# Fitting a minibinder to a bacterial response regulator

The target, a bacterial response regulator or one domain of it: MERQAKILVVDDDPDIREAICAILEAHSHQVVTARDGEEGLDKLKEERPDLIILDLLMPRMDGFAVLKELQDPRRSKYGKIPVLILTSVKEDASRRRYELETGLELNVDDYVEKPIDPHTLVQRVEKLLEKRA

The starting design, a 90-residue minibinder: SRKIEIIRNYMEKNKDFYKEVYREAKEAGSSEERYKVLKEKLSYGDERIKDLRKYLKKELGGDGYEGSSSDESLSQLVIVLIEEELKEFQ

Predicted starting complex, target first:
Amino acid sequence: MERQAKILVVDDDPDIREAICAILEAHSHQVVTARDGEEGLDKLKEERPDLIILDLLMPRMDGFAVLKELQDPRRSKYGKIPVLILTSVKEDASRRRYELETGLELNVDDYVEKPIDPHTLVQRVEKLLEKRA
Amino acid sequence: SRKIEIIRNYMEKNKDFYKEVYREAKEAGSSEERYKVLKEKLSYGDERIKDLRKYLKKELGGDGYEGSSSDESLSQLVIVLIEEELKEFQ
């Protein structure tokens, strides 16, 4: 099943952004990128992507701050976009940190740890896109 | 992209090594095994990843070069490029 979607990739590492672009564009998806959380939120508004792939550890505005903004009910104008976390941080540690900082459960649609297996990434992305179809 | 083009040129200039990497990856029986082969081959060649980083910096110049990443991130990009090329060759 091939579904052409617009995917936002938020990661401060230029080689990771390029790798994800290569993977997803080979499967006919449009990719837009952001290098930190502030740019990521701007691109969510401007581009209205179908899915966001989000790293957690970034300078200036990290991915935990982005998640807090997405879970804020006053900011629901973004709609309910699937969130796939792609990061080197262990999932248990991320859940604990997010809960301590925000008082909220970490509510994301999938969690994938780096390094990136291209086949796994495509499967996970397309599974999330199918749920929204 | 210009970075991907430069990486492919580097692989062509070092084709004795990369032809062997392609051959072993192509012989893998599953995508999971292929990824494992690529990780081992490209992690083992950390000298080559460092050399590739130097080559990229030289070819892109100080002005065009977006900040450095880790050797692991560059290795990840090379793995992805090889896997996409293998799909094209069937």
């Amino acid at each position: 099943m091939e579904r052409q979607a617009k995917i936002l990739v938020v990661d401060d590492d230029p080689d990771i952004r390029e790798a994800i672009c290569a993977i997803l564009e080979a499967h006919s998806h449009q990719v837009v990128t952001a290098r930190d959380g502030e740019e990521g939120l701007d691109k969510l508004k401007e581009e209205r992507p179908d899915l966001i792939i989000l790293d957690l550890l970034m300078p200036r505005m990290d991915g935990f701050a982005v998640l807090k903004e997405l879970q804020d009910p006053r900011r629901s104008k973004y709609g309910k976009i699937p969130v796939l976390i792609l990061t080197s941080v262990k999932e248990d540690a991320s859940r604990r940190r997010y809960e301590l900082e925000t008082g909220l459960e970490l509510n994301v649609d999938d969690y994938v740890e780096k390094p990136i297996d291209p086949h796994t990434l495509v499967q996970r992305v397309e599974k999330l896109l199918e749920k929204r179809a | 992209s210009r970075k991907i083009e430069i990486i492919r040129n580097y692989m062509e200039k070092n084709k004795d090594f990369y032809k062997e990497v392609y051959r072993e990856a192509k012989e893998a029986g599953s995508s999971e095994e292929r990824y494992k082969v690529l990780k081992e081959k490209l992690s083992y060649g950390d000298e080559r990843i460092k050399d590739l980083r130097k080559y990229l910096k030289k070819e892109l110049g100080g002005d065009g070069y977006e900040g450095s990443s880790s050797d692991e991130s560059l290795s990840q990009l090379v793995i992805v490029l090889i896997e996409e090329e293998l799909k094209e060759f069937q």

The site combines a target helix, running from Pro14 to His27, with the neighbouring stretch from Pro115 to His119. It has an acidic edge at Asp13, Asp15 and Glu18, beside a nonpolar surface that includes Ile16, Ala19 and Ile23. The binder lays its helix 5 across this site, with further contacts from helix 3, a loop and its N-terminus.

All structures and outcomes here come from a prediction model, and none has been measured in the lab. Each mutant is made from the working design, the best one so far, and compared with it.

## Around target Pro14, Asp15 and Ala19

With p.Gly67Asn, predicted affinity is essentially unchanged. This binder loop glycine only grazes target Pro14, and asparagine finds no lasting partner, so its amide has little to offer. The working design keeps glycine.

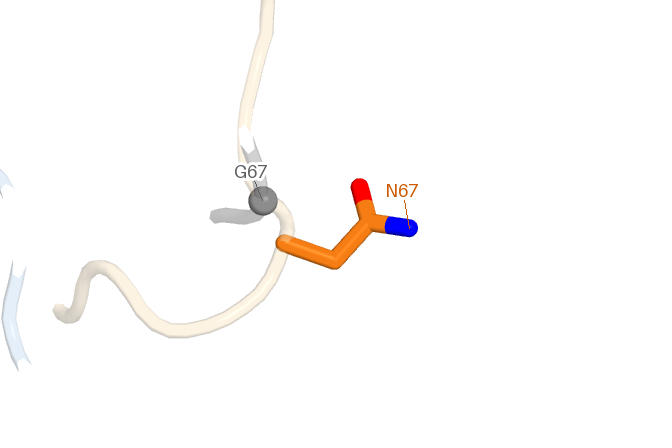
The p.Gly67Asn site, with no target residue near enough to draw; in the close-ups, old side chains are gray, new ones orange and target residues blue. In every panel, a dashed line is a polar contact in that particular model; the text goes by what most predictions agree on, which may be fewer bonds.

The edit p.Lys3Glu is predicted to destabilize the complex severely. Lys3, in binder helix 1, forms a salt bridge with target Asp15, while the mutant has no reliable pose. Reversing the charge probably turns attraction to the acidic edge into repulsion. Lys3 stays.

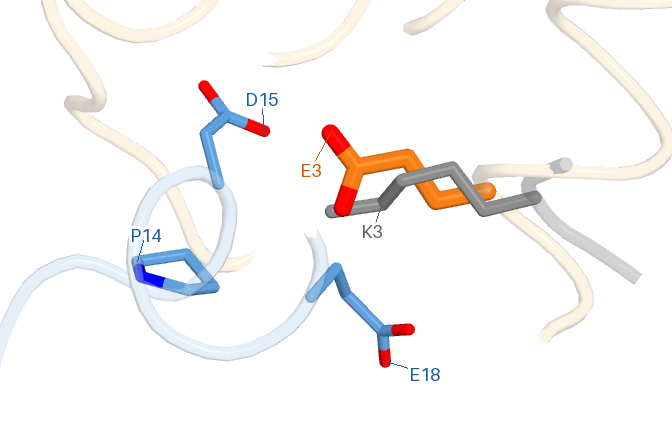
The edit p.Lys3Glu beside target Pro14, Asp15 and Glu18.

A mutant carrying p.Leu77Trp is far less likely to bind, by the model. Leu77, in binder helix 5, rests against target Asp15, Glu18 and Ala19. With tryptophan the model cannot settle on a placement, plausibly because the large, rigid ring does not fit the leucine's space. The edit is dropped.

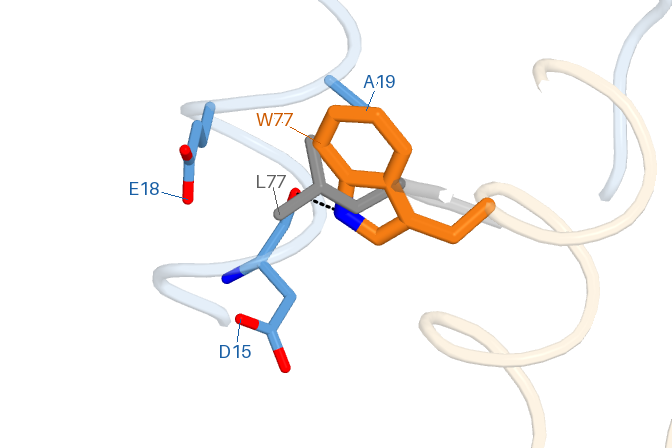
The edit p.Leu77Trp with target Asp15, Glu18 and Ala19.

The pair p.Gln76Asn + p.Leu77Ile is expected to hurt badly. Binder Gln76 lies against target Ile16, Pro115 and Ile116 and hydrogen-bonds to the Ile116 backbone. Asparagine shortens that reach while isoleucine reshapes the side chain next door. No dependable pose emerges, and this mutant cannot tell us which edit is responsible. Neither is kept.

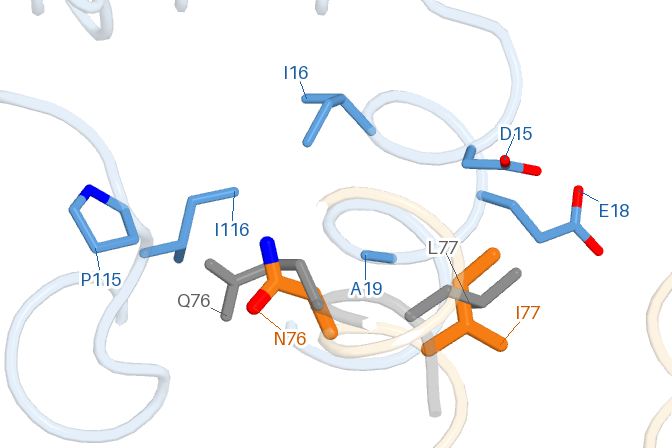
The p.Gln76Asn + p.Leu77Ile mutant laid onto the earlier pose, near target Asp15, Ile16, Glu18, Ala19, Pro115 and Ile116.

On its own, p.Leu77Ile gives a much lower predicted affinity. The pose is again uncertain, so this edit suffices to explain the pair's result. Isoleucine is the same size as leucine but branches closer to the backbone. Taken with tryptophan, this suggests that the surface at target Ala19 needs a particular shape as well as hydrophobicity. Leu77 remains.

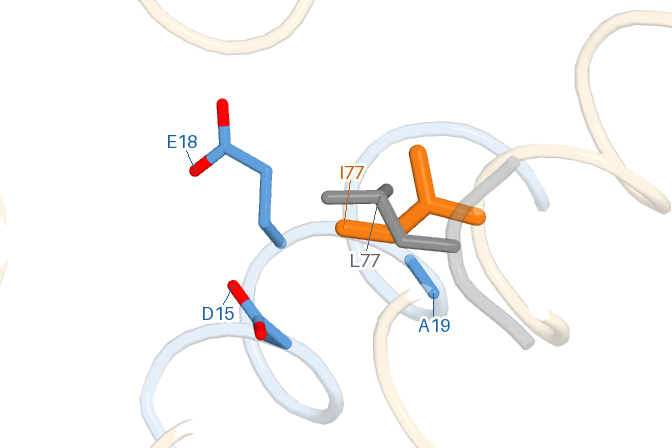
The edit p.Leu77Ile facing target Asp15, Glu18 and Ala19.

## Along the target helix

The edit p.Glu84Asn is predicted to stabilize the complex greatly. In binder helix 5, Glu84 only brushes target Ala22, Ile23 and Ala26, whereas asparagine hydrogen-bonds to the Ala22 backbone. A short, neutral amide can donate that bond and probably suits these nonpolar surroundings better than a carboxylate. Although binder Glu83 loses its contact with target Pro118, this mutant becomes the working design.

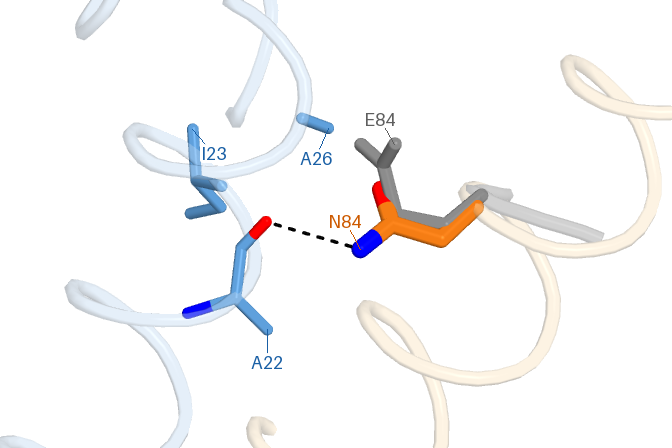
The edit p.Glu84Asn near target Ala22, Ile23 and Ala26.

By the model, p.Ile4Phe leaves the design about as likely to bind. Ile4, in binder helix 1, makes glancing contact with target Glu18, and the larger phenylalanine leans on Ala22. The new contact brings no evident benefit, so Ile4 stays.

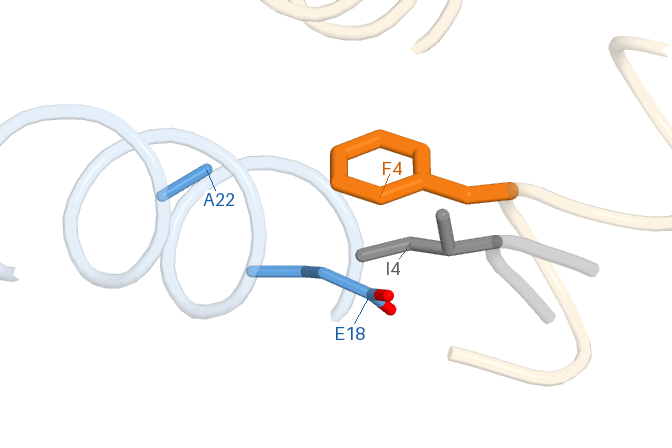
The edit p.Ile4Phe with target Glu18 and Ala22.

With p.Leu74Lys, predicted affinity falls sharply. Leu74 of binder helix 5 sits against target Asp15, so a positive charge might seem a natural match, yet the mutant has no trustworthy pose. The contacts do not explain this, though leucine may help hold the binder's own helix in place. It is retained.

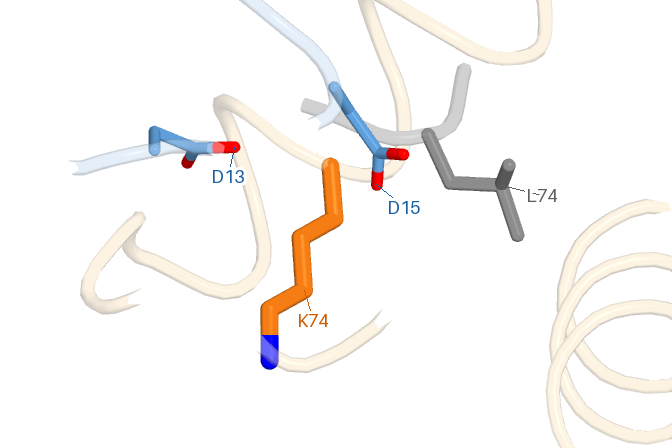
The p.Leu74Lys mutant laid onto the earlier pose, beside target Asp13 and Asp15.

## Facing target Pro115 to His119

The edit p.Tyr35Phe is expected to help. Tyr35, in binder helix 3, hydrogen-bonds to the backbone of target Ile116 and lies against Ile116, Asp117 and Pro118. Phenylalanine gives up the hydroxyl and its bond, but keeps the packing and extends it to Pro115. A purely nonpolar ring seems to sit better on this proline-flanked stretch. Elsewhere, binder Lys3 gains a salt bridge to target Glu18, and binder Ser31 contacts target His119. Phe35 joins the working design.

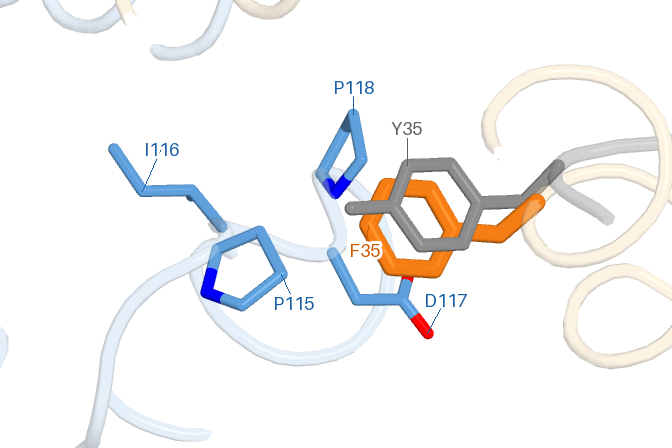
The edit p.Tyr35Phe against target Pro115, Ile116, Asp117 and Pro118.

Together, p.Ser1Lys + p.Phe35Arg are predicted to destabilize the complex strongly. At the binder's N-terminus, lysine trades serine's hydrogen bond with target Glu18 for a salt bridge with Glu25. Binder Arg35 pairs with target Asp117 and bonds to the Ile116 backbone, but the ring's packing is gone.

Other contacts shift too. Binder Leu74 gains target Asp15 and Gln76 swaps target Ile16 for Pro115, while the Lys3 bridge to Glu18 and the Ser31 contact with His119 disappear. The new charge pairs apparently fail to repay the losses, though neither edit can be blamed alone. Both are discarded.

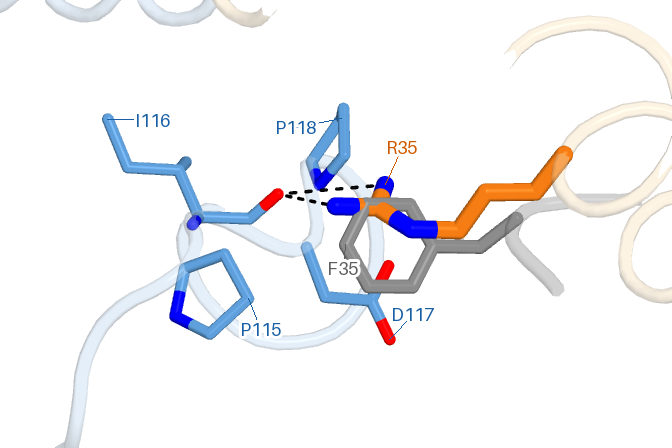
The edit p.Phe35Arg with target Pro115, Ile116, Asp117 and Pro118.

## The binder loop and the early turns of helix 5

Predicted affinity holds steady with p.Glu66Pro. Glu66, in the binder loop, touches target Pro14 and forms salt bridges with target Arg17 and Arg35. Proline keeps only the Pro14 contact, which suggests that the bridges add little, perhaps because water competes for the charges. The working design is unchanged.

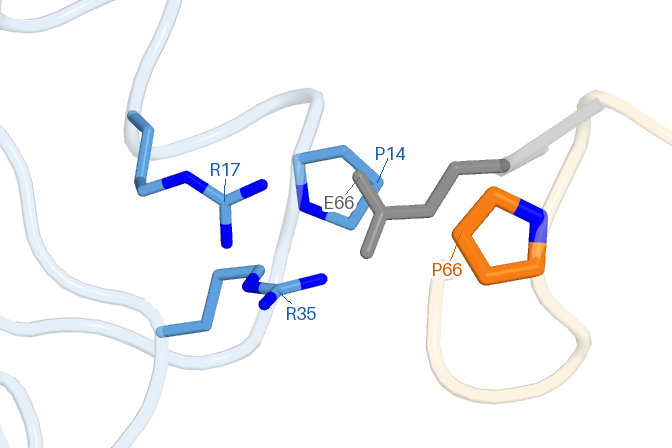
The edit p.Glu66Pro near target Pro14, Arg17 and Arg35.

The edit p.Glu66Ala is expected neither to help nor to hurt. Alanine has no persistent contact with the target, so even the packing on Pro14 appears dispensable. With nothing gained, Glu66 stays.

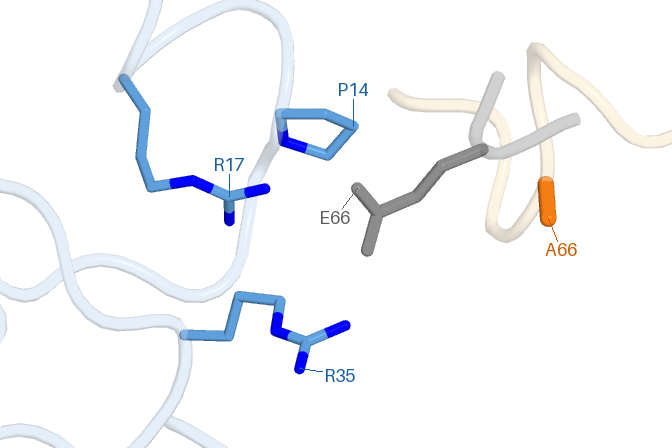
The edit p.Glu66Ala near target Pro14, Arg17 and Arg35.

The model makes p.Ser73His much less likely to bind. Ser73, in binder helix 5, hydrogen-bonds to target Asp13 and nestles against Ile16. Histidine keeps both, packs against Asp13 and adds a bond to target Lys114. However, binder Val80 loses target Ala22, and the Lys3 bridge to Glu18 breaks. The bulkier ring may lever the helix out of its seat, and serine is kept.

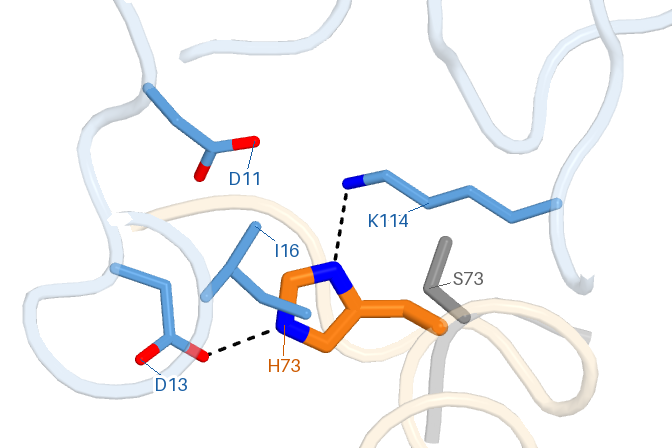
The edit p.Ser73His, with the old binder laid onto the new pose, among target Asp11, Asp13, Ile16 and Lys114.

With p.Gln76Asp, predicted affinity is lower. Binder Gln76 packs against target Ile16 and Ile116 and bonds to the Ile116 backbone, while aspartate only skims those residues and Pro115. It is probably too short, and its charge is a poor match for nonpolar neighbours. The Lys3 bridge to target Glu18 is also lost. Gln76 stays.

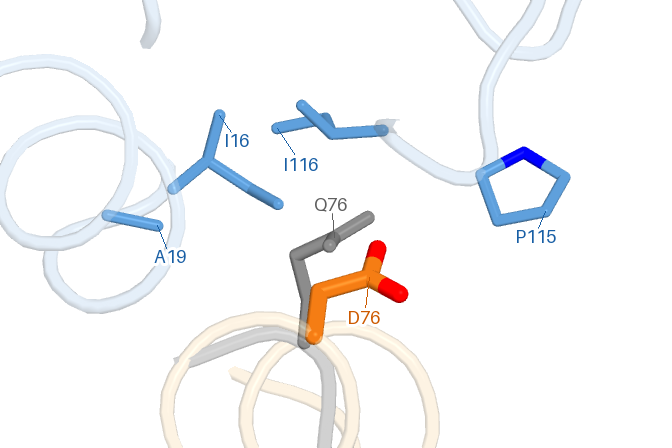
The edit p.Gln76Asp with target Ile16, Ala19, Pro115 and Ile116.

## Around the two ends of helix 5

The pair p.Glu83Thr + p.Lys87Glu is predicted to stabilize the complex. At binder position 83, both glutamate and threonine lie against target Pro118. Lys87 hydrogen-bonds to target His27, which its replacement hardly reaches, and the Lys3 bridge to Glu18 goes as well. A small, uncharged threonine may suit the proline better, but the contacts do not explain the gain, and neither edit is tested alone. Both enter the working design.

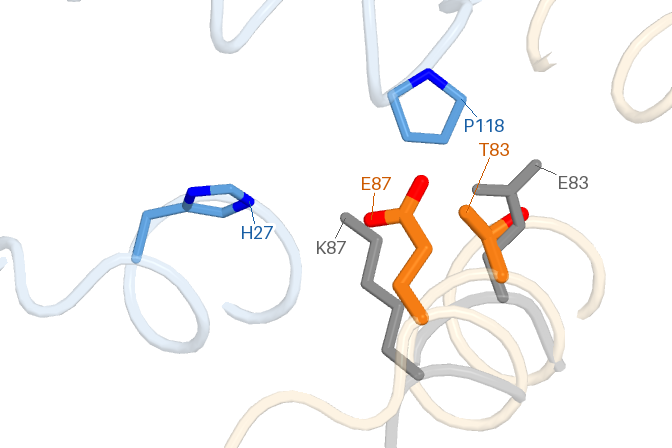
The edits p.Glu83Thr + p.Lys87Glu with target His27 and Pro118.

The edit p.Ser69Arg makes no real difference to predicted affinity. Ser69, in the binder loop, hovers by target Asp13, Pro14 and Asp15. Arginine rests on Asp13 without forming a salt bridge, and binder Leu77 picks up a contact with Asp15. Merely placing a positive charge near acids seems insufficient, so Ser69 stays.

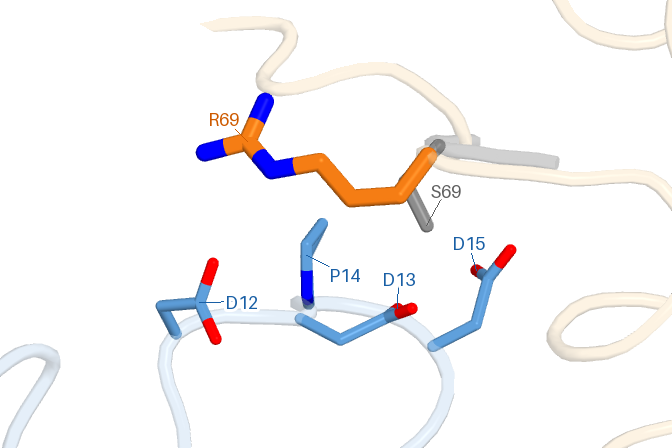
The edit p.Ser69Arg beside target Asp12, Asp13, Pro14 and Asp15.

With p.Glu72Lys, the design is about as likely to bind as before, by the model. Neither side chain at this position in binder helix 5 keeps hold of the target, which may be why the charge reversal is tolerated. Binder Ser73 gains a hydrogen bond to target Asp15, and Leu77 gains packing there, to no clear advantage. The edit is not kept.

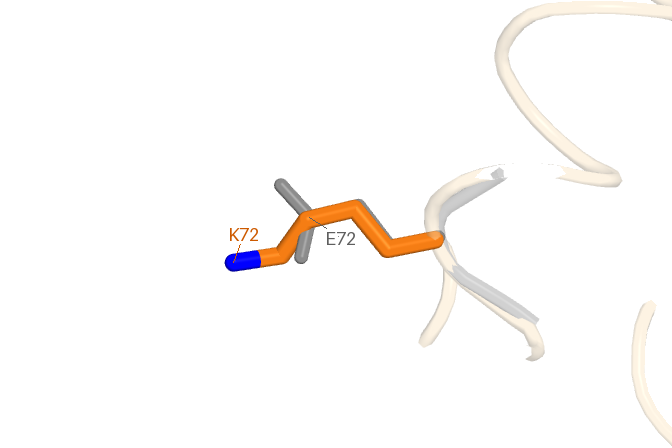
The p.Glu72Lys site, with no target residue close enough to draw.

## The resulting complex

The best design carries p.Tyr35Phe + p.Glu83Thr + p.Glu84Asn + p.Lys87Glu. Its predicted affinity is far higher than the starting design's, and the model is confident in its interface.

Its sequence: SRKIEIIRNYMEKNKDFYKEVYREAKEAGSSEERFKVLKEKLSYGDERIKDLRKYLKKELGGDGYEGSSSDESLSQLVIVLITNELEEFQ

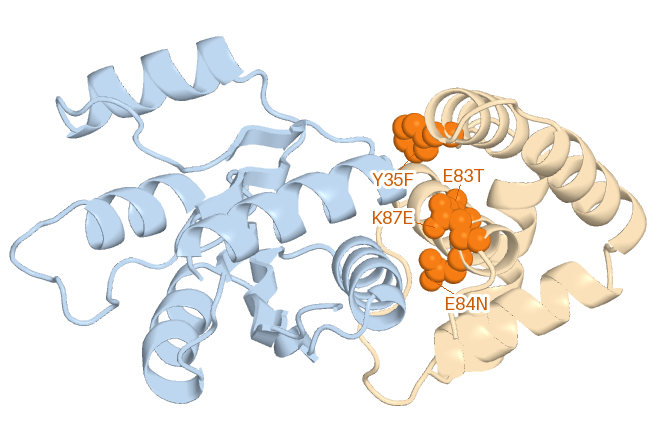
The whole final complex, with the target in pale blue, the binder in pale orange and side chains that differ from the start as orange spheres.

## What this target wants

The predictions favor a closely fitted helix 5. On the binder, that means a small hydrogen-bonding serine at 73 facing target Asp13, a long, neutral glutamine at 76 reaching the Ile116 backbone, and leucines at 74 and 77. Val80, never varied, covers target Ala19, Ala22 and Ile23. A short amide at 84, bonded to the Ala22 backbone, gives the largest predicted gain, while Thr83 and Glu87 are supported only as a pair.

Beyond that helix, the model prefers a nonpolar aromatic ring at binder position 35, lying across target Pro115 to Pro118, and lysine at 3 near target Asp15. Binder positions 4, 66, 67, 69 and 72 tolerate the edits tried without improving.

The predictions argue against extra bulk at binder positions 73 and 77, branching near the backbone at 77, lysine at 74, and acidic side chains at 3, 76 and 84. On this target, an added hydrogen bond or salt bridge is not expected to pay if the surrounding fit suffers.